# Antibody contacts at an arginine-rich site on a metal-dependent transcriptional regulator

Arginine asks two things of a binding partner: its charged tip needs acids or hydrogen-bond acceptors, while its long stem and flat face can rest against nonpolar groups. The site studied here, on a metal-dependent transcriptional regulator from Galactobacillus timonensis, mixes several arginines with leucines and a tyrosine across helices and loops. The binder, an antibody Fv, has to accommodate both charged and hydrophobic surface.

Target sequence: MTNTDIEKITAGEKKYLRAIVSLDANGRGIRCVALARLLQVRRSSVCVMVRRLAAAGFVEMERYGIVYLTAAGKEAARQIEEA

Starting Fv: VH: QVQLQQSGPGLVKPSGTLSLTCAVSGASITRSDYLSWVRQSPGRGLEWIGGIYVSGVAQYSPSLKSRVTMSVDQPKNQFSLHLTSVTAADTAVYYCARQEYYLDYWGQGTLVTVSS VL: DIQLTQSPSSLSVSVGDRVTITCRASQAIDDDLAWYQQKPGKAPKLLLYAVDNLQSGVPSRFSGSGSGTDFTLTISSLQPEDFATYYCQHDSLIMFFGGGTKVEIK

Computed backbone of the complex, before any changes:
């Protein structure tokens, strides 16, 4: 992933990537409800944003509302923290 | 082995404040932990009171929201519940719980009686 | 606001019986349903999460099924240590518990 790709990430998407990194300390994935709680938003808003991040290749979605960062998602989150 | 140990008074006067503390041993409270309080009264089953992250971000049951606060003392590895303006309806066994995924670590329970 | 209705509220059974407990949600949920066991004087203990996943250390005689609004906990052959109250739970921003099902010795 390049620095140019990071510049295309919206402020909302960055906020979600940071939150996923914060919650997923063990790499097992996180529940969407954990995102809703931490970010204090509705679960429906989380679903919309997670689908966008998945379409952008930053996350993968599993059954039961589990969300994982991809390698690209981890790299994007790391670069966002450094900016 | 992770353990949750509760402390706090078991008798509270009406209109007073119920205050309970949960101490976690065997693991540190981290930013990923959601720390909850649940209560159970005779015949009423389990009722979630609220939950909190170390960051201070919290959710409270709508029916209790005006009277409840929670806090985390990360250096002491503890979290606390405060419920104000109590009545006899608040008499219950109070449990603390720790959730990484689901409520998989629970305290021993504290019976709190609200009595005039 | 989601309500979880468990049935039956209690049942009287013998060791070796197959036990089936149901939990019905007032609206469809995304299979975010857990089951807890509680013995008198003890805290609840997680049995199953995400409908059908056994928590570590839970015997294989426990199983879960369901989707949408209807969910089931099954004990294939009841053991003496299984006499307890069972709760379903849906985990959203607000946690919702069922009313419980007490499993008693006949």
């Amino acid at each position: 992933m390049t620095n140019t790709d990071i510049e295309k990430i919206t402020a909302g998407e960055k906020k979600y990537l940071r939150a996923i990194v914060s919650l997923d300390a063990n790499g097992r994935g996180i529940r969407c409800v954990a995102l809703a709680r931490l970010l204090q938003v509705r679960r429906s808003s989380v679903c919309v944003m997670v689908r966008r991040l998945a379409a952008a290749g930053f996350v993968e979605m599993e059954r039961y509302g589990i969300v994982y960062l991809t390698a690209a998602g981890k790299e994007a989150a790391r670069q966002i923290e450094e900016a | 082995q992770v353990q949750l140990q509760q402390s706090g008074p078991g008798l509270v006067k009406p209109s007073g404040t119920l205050s309970l503390t949960c101490a976690v041993s065997g693991a540190s409270i981290t930013r990923s932990d959601y720390l909850s309080w649940v209560r159970q009264s005779p015949g009423r089953g389990l009722e979630w009171i609220g939950g909190i992250y170390v960051s201070g971000v919290a959710q409270y049951s709508p029916s209790l929201k005006s009277r409840v606060t929670m806090s985390v003392d990360q250096p002491k590895n503890q979290f606390s519940l405060h419920l104000t303006s109590v009545t006899a309806a608040d008499t219950a066994v109070y449990y603390c719980a720790r959730q990484e995924y689901y409520l998989d670590y629970w305290g021993q329970g504290t019976l709190v009686t609200v009595s005039s | 606001d989601i309500q979880l209705t468990q049935s039956p509220s209690s049942l009287s059974v013998s060791v070796g019986d197959r036990v089936t407990i149901t939990c019905r949600a007032s609206q469809a949920i995304d299979d975010d349903l857990a089951w807890y066991q509680q013995k008198p004087g003890k805290a609840p203990k997680l049995l199953l999460y995400a409908v059908d996943n056994l928590q570590s250390g839970v015997p294989s005689r426990f199983s879960g099924s369901g989707s949408g609004t209807d969910f089931t906990l099954t004990i294939s052959s009841l053991q003496p240590e299984d006499f307890a109250t069972y709760y379903c739970q849906h985990d959203s921003l607000i946690m919702f518990f069922g009313g419980g099902t007490k499993v008693e010795i006949k």

All structures and effects on binding are computational calls from a model of the interface, and none is measured. Antibody residues are marked HC (heavy chain) or LC (light chain) and numbered sequentially along each chain; residues without a prefix belong to the target. Each variant is built on, and compared with, the baseline, meaning the best design up to that point.

## The light chain and the arginine cluster

In the presence of LC Asp32→Tyr, predicted binding to the target appears unaffected. The CDR-L1 aspartate forms salt bridges with Arg31 and Arg43, whereas the tyrosine lies against Val33 and Arg43. The new packing may offset the lost charge pairing. The baseline keeps aspartate.

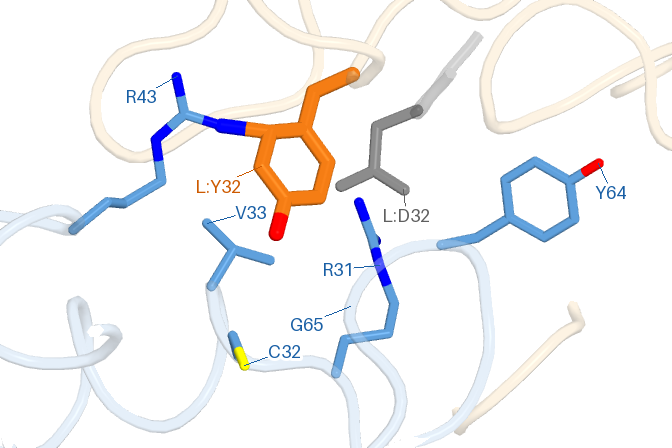
LC Asp32→Tyr near Arg31, Val33 and Arg43, with the old side chain in gray, the new one in orange and target residues in blue. In every panel, a dashed line is a polar contact in that particular model; some don't hold up in repeat predictions, and the text doesn't count them.

In the LC Asp32→Thr variant, the modelled association is about as strong as in the baseline. Threonine also gives up the salt bridges and simply rests against Arg31. Since both neutral replacements are tolerated, this charge seems dispensable, perhaps because LC Asp30 and LC Asp91 pair with the same arginines. The mutation is not retained.

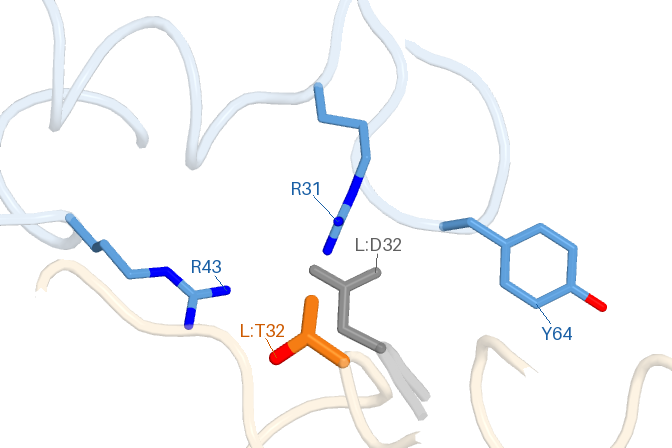
LC Asp32→Thr with target Arg31, Arg43 and Tyr64.

Following LC Asn53→Ser + LC His90→Tyr, the Fv is predicted to bind about as strongly as before. In CDR-L2, the serine loses the asparagine's faint contact with Tyr64. In CDR-L3, the tyrosine hydrogen-bonds to Arg43, which the histidine only grazed. These effects may cancel or may both be negligible, and the baseline stands.

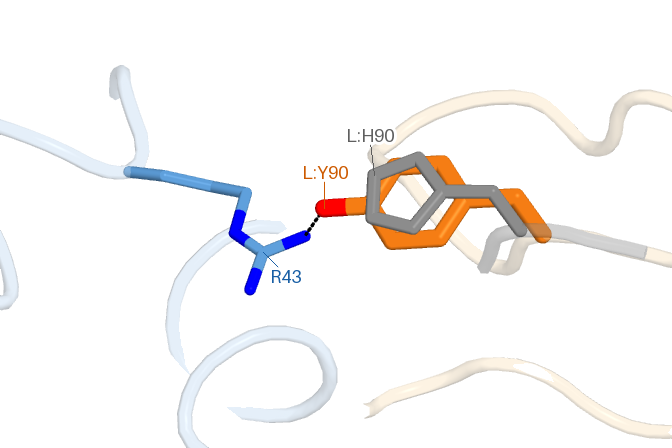
LC His90→Tyr beside target Arg43.

Carrying LC Asp91→Pro + LC Ser92→Thr, the computed complex appears far less stable than the baseline. In the baseline, LC Asp91 bridges Arg31 and Arg37, and the backbone of LC Ser92 hydrogen-bonds to Arg37. The variant cannot be placed reliably, so its contacts are unknown. Proline removes the charge and constrains the backbone, which could disrupt CDR-L3, but its effect cannot be separated from that of threonine. Both mutations are dropped.

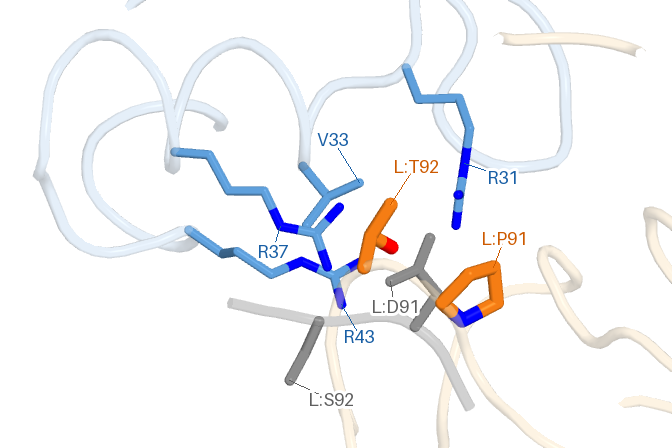
LC Asp91→Pro + LC Ser92→Thr, laid onto the baseline pose, with Arg31, Val33, Arg37 and Arg43.

If HC Tyr34→Leu + LC Leu93→Asn is applied, binding is expected to go down. The original side chains cover neighboring residues of one target helix, the tyrosine against Arg37 and the leucine against Ala36. The model again finds no dependable binding arrangement. Losing an aromatic ring or making a nonpolar contact polar could each be responsible, and neither mutation is kept.

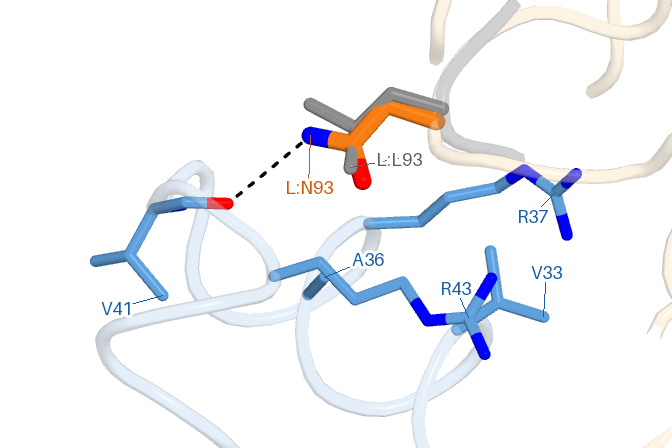
LC Leu93→Asn with nearby Val33, Ala36 and Arg37.

In the presence of LC Leu93→Val, predicted binding appears enhanced. Valine preserves the contact with Ala36 and adds one with Arg37, to which its backbone now hydrogen-bonds. The shorter, still hydrophobic side chain probably lets CDR-L3 sit closer to the helix. This variant becomes the baseline.

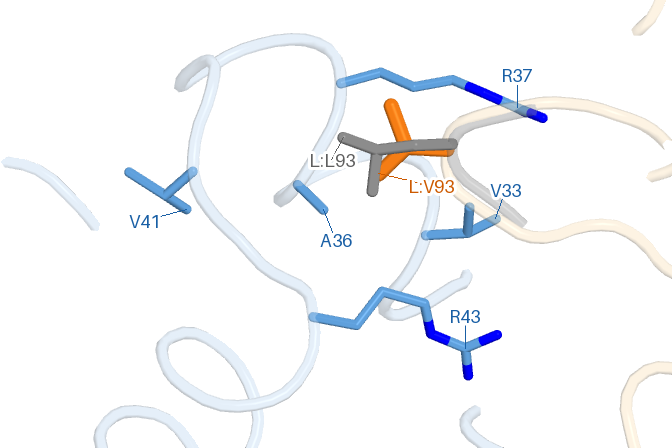
LC Leu93→Val facing target Ala36 and Arg37.

## Heavy-chain aromatic positions

In the HC Tyr102→Trp variant, the modelled association is stronger than in the baseline. Both rings lie against Arg31 from CDR-H3, and in the variant the adjacent HC Tyr101 gains contact with Ile66. The larger indole plausibly offers more surface to the arginine, as suits a cation–π interaction. The tryptophan is carried forward.

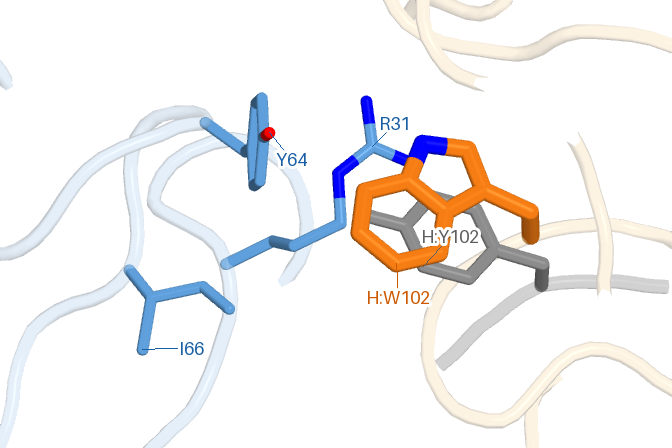
HC Tyr102→Trp with target Arg31, Tyr64 and Ile66.

Following HC Ser32→Phe + HC Tyr34→Phe, the Fv is predicted to bind much more weakly. In the baseline's CDR-H1, the serine lightly brushes Leu23 and Ala25 while the tyrosine leans on Arg37. No trustworthy structure emerges for the variant complex. A phenyl ring may be too bulky in place of serine, or the tyrosine hydroxyl may matter; this pair cannot distinguish the two explanations. The baseline is unchanged.

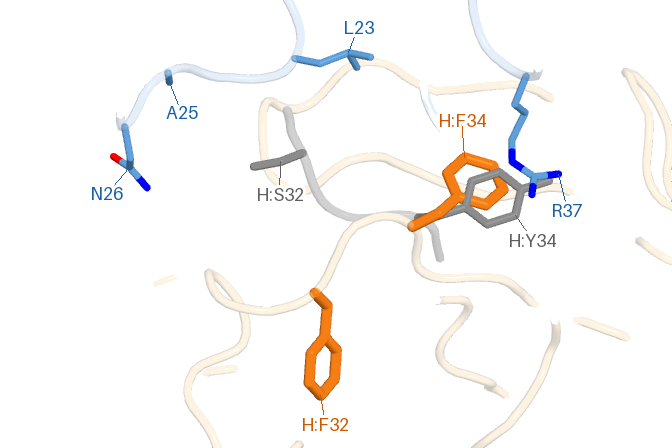
HC Ser32→Phe + HC Tyr34→Phe near Leu23, Ala25, Asn26 and Arg37.

## CDR-H1 and CDR-H2 along the target helices

Carrying HC Gln59→Arg, the computed complex appears far less stable than the baseline. The CDR-H2 glutamine lies against Arg37 and hydrogen-bonds to its backbone, whereas arginine reaches the backbone of Ala36 and the side of Gln40. Other contacts shift as well: HC Tyr101 leaves Ile66 and LC Ser92 loses its backbone bond to Arg37, although bonds to Asn26 and Arg43 appear elsewhere. A long cation seems poorly suited to a position beside Arg37, and it is discarded.

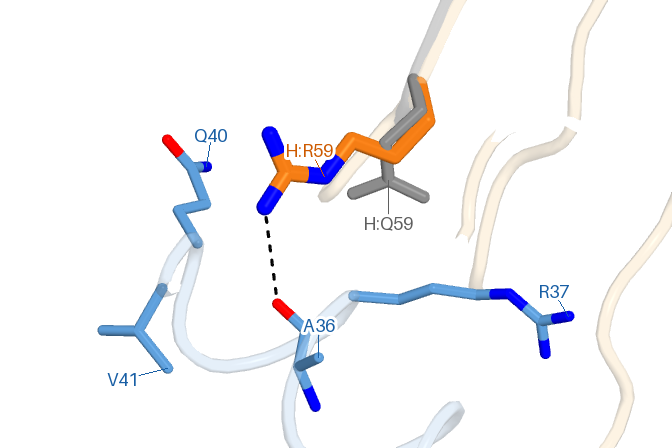
HC Gln59→Arg with target Ala36, Arg37 and Gln40.

If HC Arg31→Val is applied, binding is expected to stay flat. This antibody arginine hydrogen-bonds to the backbone of Ser22 and rests on Ser22 and Ala25; valine makes only glancing contact with Ser22 and Leu23. HC Glu100 meanwhile gains a hydrogen bond to Asn26. Either that gain compensates or the arginine contributes little, and the baseline keeps it.

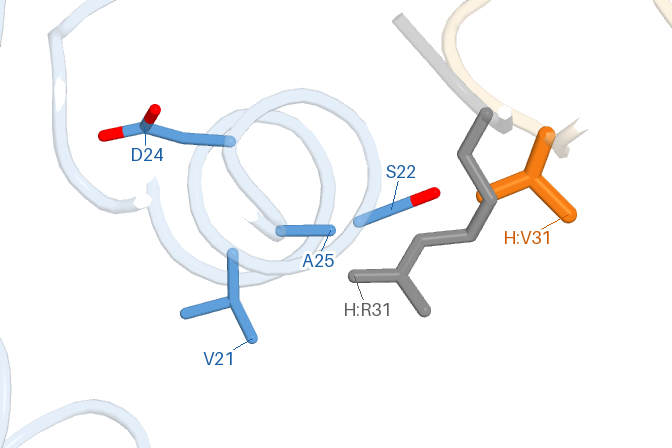
HC Arg31→Val beside target Val21, Ser22, Asp24 and Ala25.

In the presence of HC Ala58→Val, predicted binding appears unaffected. Both residues hardly reach Gln40, so the added bulk apparently finds little to contact. The bond between HC Glu100 and Asn26 turns up here too, without a net benefit. Alanine stays.

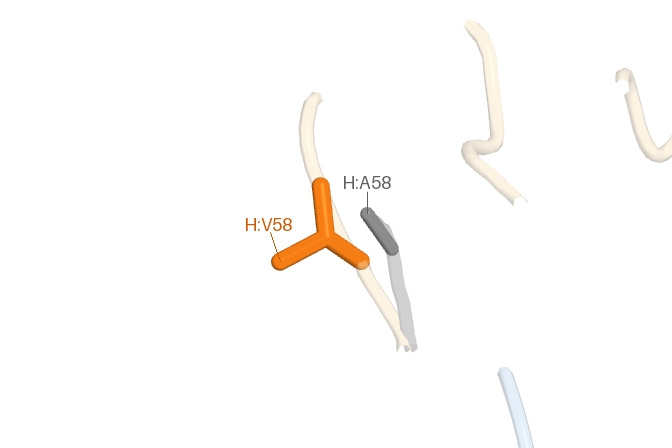
HC Ala58→Val, with no target residue close enough to be drawn.

In the HC Val57→Leu + LC Asn53→Arg variant, the modelled association is weaker than in the baseline. Valine touches both Leu38 and Gln40, but leucine keeps only Leu38. The LC arginine preserves the hydrogen bond and packing that asparagine makes with Tyr64 in the current baseline, yet brings positive charge close to Arg63. HC Gln59 also loses its bond to the Arg37 backbone, while HC Tyr53 gains one to Arg37. Poorer fit, repulsion or both could explain the decline, and neither mutation is retained.

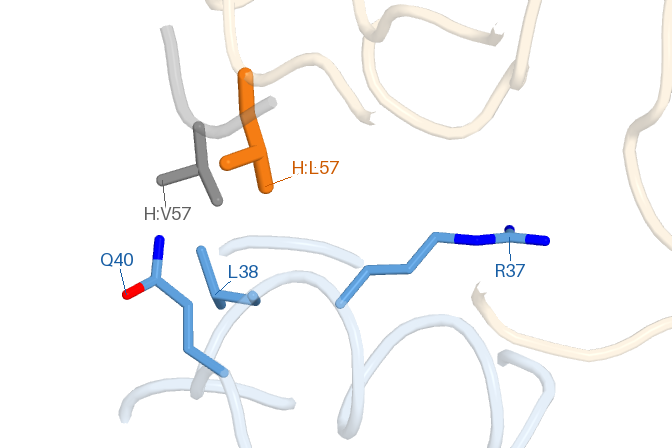
HC Val57→Leu with target Arg37, Leu38 and Gln40.

Following HC Tyr34→Asn, the Fv is predicted to bind much more weakly. The small amide scarcely reaches Arg37, where the ring had been seated. HC Val57 loses Gln40 and LC Ser92 loses its bond to Arg37, and new bonds from HC Ser32 to the backbones of Leu23 and Ala25 do not make up the deficit. This single mutation suggests that the tyrosine supports the wider interface, consistent with the earlier paired variants that replaced it. Tyrosine remains.

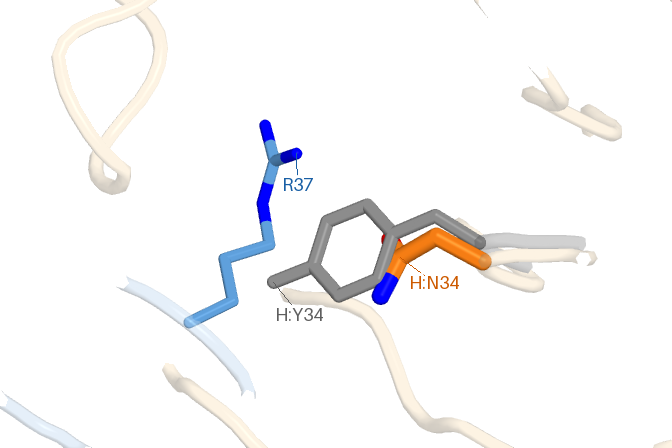
HC Tyr34→Asn beside target Arg37.

Carrying HC Gln59→Asn, the computed complex appears more stable than the baseline. Asparagine keeps both the packing against Arg37 and the hydrogen bond to its backbone. The HC Ala58 backbone now bonds to Gln40, and HC Ser32 bonds to the backbones of Leu23 and Ala25, although LC Asp91 loses a backbone bond to Arg31. The shorter neutral amide may draw the heavy chain closer, in contrast to the longer, charged arginine. This variant is the new baseline.

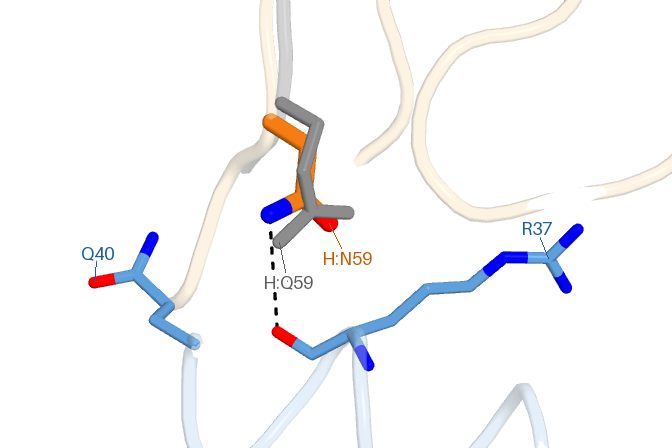
HC Gln59→Asn with target Arg37 and Gln40.

## The loops flanking the arginine cluster

If HC Glu100→Tyr is applied, binding is expected to stay flat. The CDR-H3 glutamate hydrogen-bonds to Asn26, whereas tyrosine lies along Arg28 and bonds to the backbone of Gly29. HC Tyr101 also gains a bond to the Arg28 backbone. This target loop seems to accept either set of contacts about equally, and glutamate is kept.

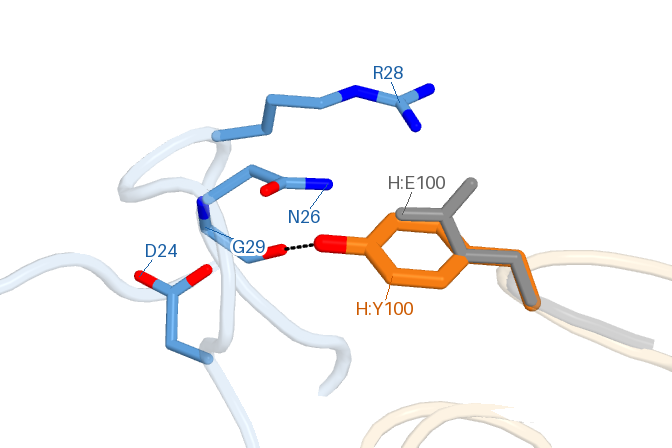
HC Glu100→Tyr near Asp24, Asn26, Arg28 and Gly29.

In the presence of HC Ser55→Leu + LC Ser92→Asp, predicted binding appears enhanced. The CDR-H2 serine only skims Leu38, while leucine settles against both Leu38 and Ser22. In CDR-L3, aspartate retains the backbone bond to Arg37 and replaces serine's hydrogen bond to Arg43 with a salt bridge and closer packing. Each mutation suits its surroundings, but neither is tested alone, so the gain belongs to the pair. Both are carried forward.

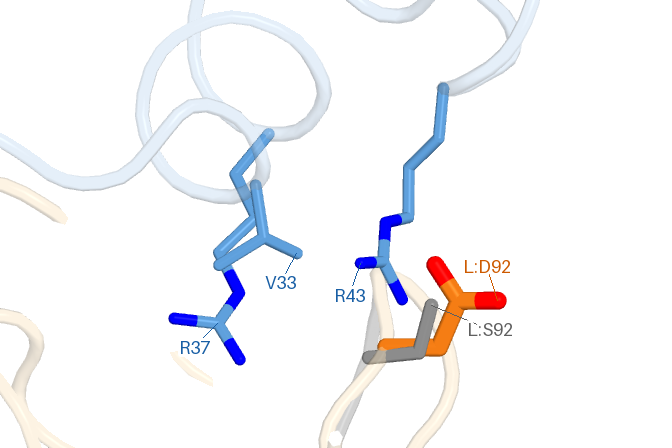
LC Ser92→Asp with target Val33, Arg37 and Arg43.

## The assembled interface

The best design combines HC Ser55→Leu + HC Gln59→Asn + HC Tyr102→Trp + LC Ser92→Asp + LC Leu93→Val. It is predicted to bind far better than the starting Fv, and its interface is modelled with confidence.

Final Fv: VH: QVQLQQSGPGLVKPSGTLSLTCAVSGASITRSDYLSWVRQSPGRGLEWIGGIYVLGVANYSPSLKSRVTMSVDQPKNQFSLHLTSVTAADTAVYYCARQEYWLDYWGQGTLVTVSS VL: DIQLTQSPSSLSVSVGDRVTITCRASQAIDDDLAWYQQKPGKAPKLLLYAVDNLQSGVPSRFSGSGSGTDFTLTISSLQPEDFATYYCQHDDVIMFFGGGTKVEIK

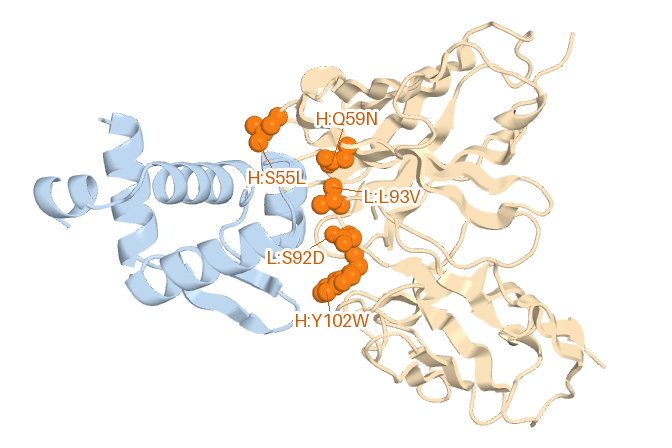
The final complex, with the target in pale blue, the Fv in pale orange and side chains that differ from the start as orange spheres.

The predictions favor a binder that surrounds Arg37, with tyrosine at HC 34, a short neutral amide at HC 59 and a compact hydrophobic residue at LC 93. At Arg31 they favor a large aromatic, HC Trp102, alongside HC Tyr101. Acids at LC 91 and LC 92 complement Arg31, Arg37 and Arg43, while HC Tyr53, HC Leu55 and HC Val57 cover the nonpolar surface around Leu38, although none of these is tested individually. LC 32, HC 31, HC 58 and HC 100 tolerate the replacements tried, so a visible salt bridge or hydrogen bond is not always needed.

The predictions argue most directly against shrinking HC Tyr34 to a small polar residue or placing arginine at HC 59. On the weaker evidence of paired mutations, they also disfavor proline at LC 91, a bulky ring at HC 32, asparagine at LC 93, leucine at HC 57 and added positive charge near Arg63.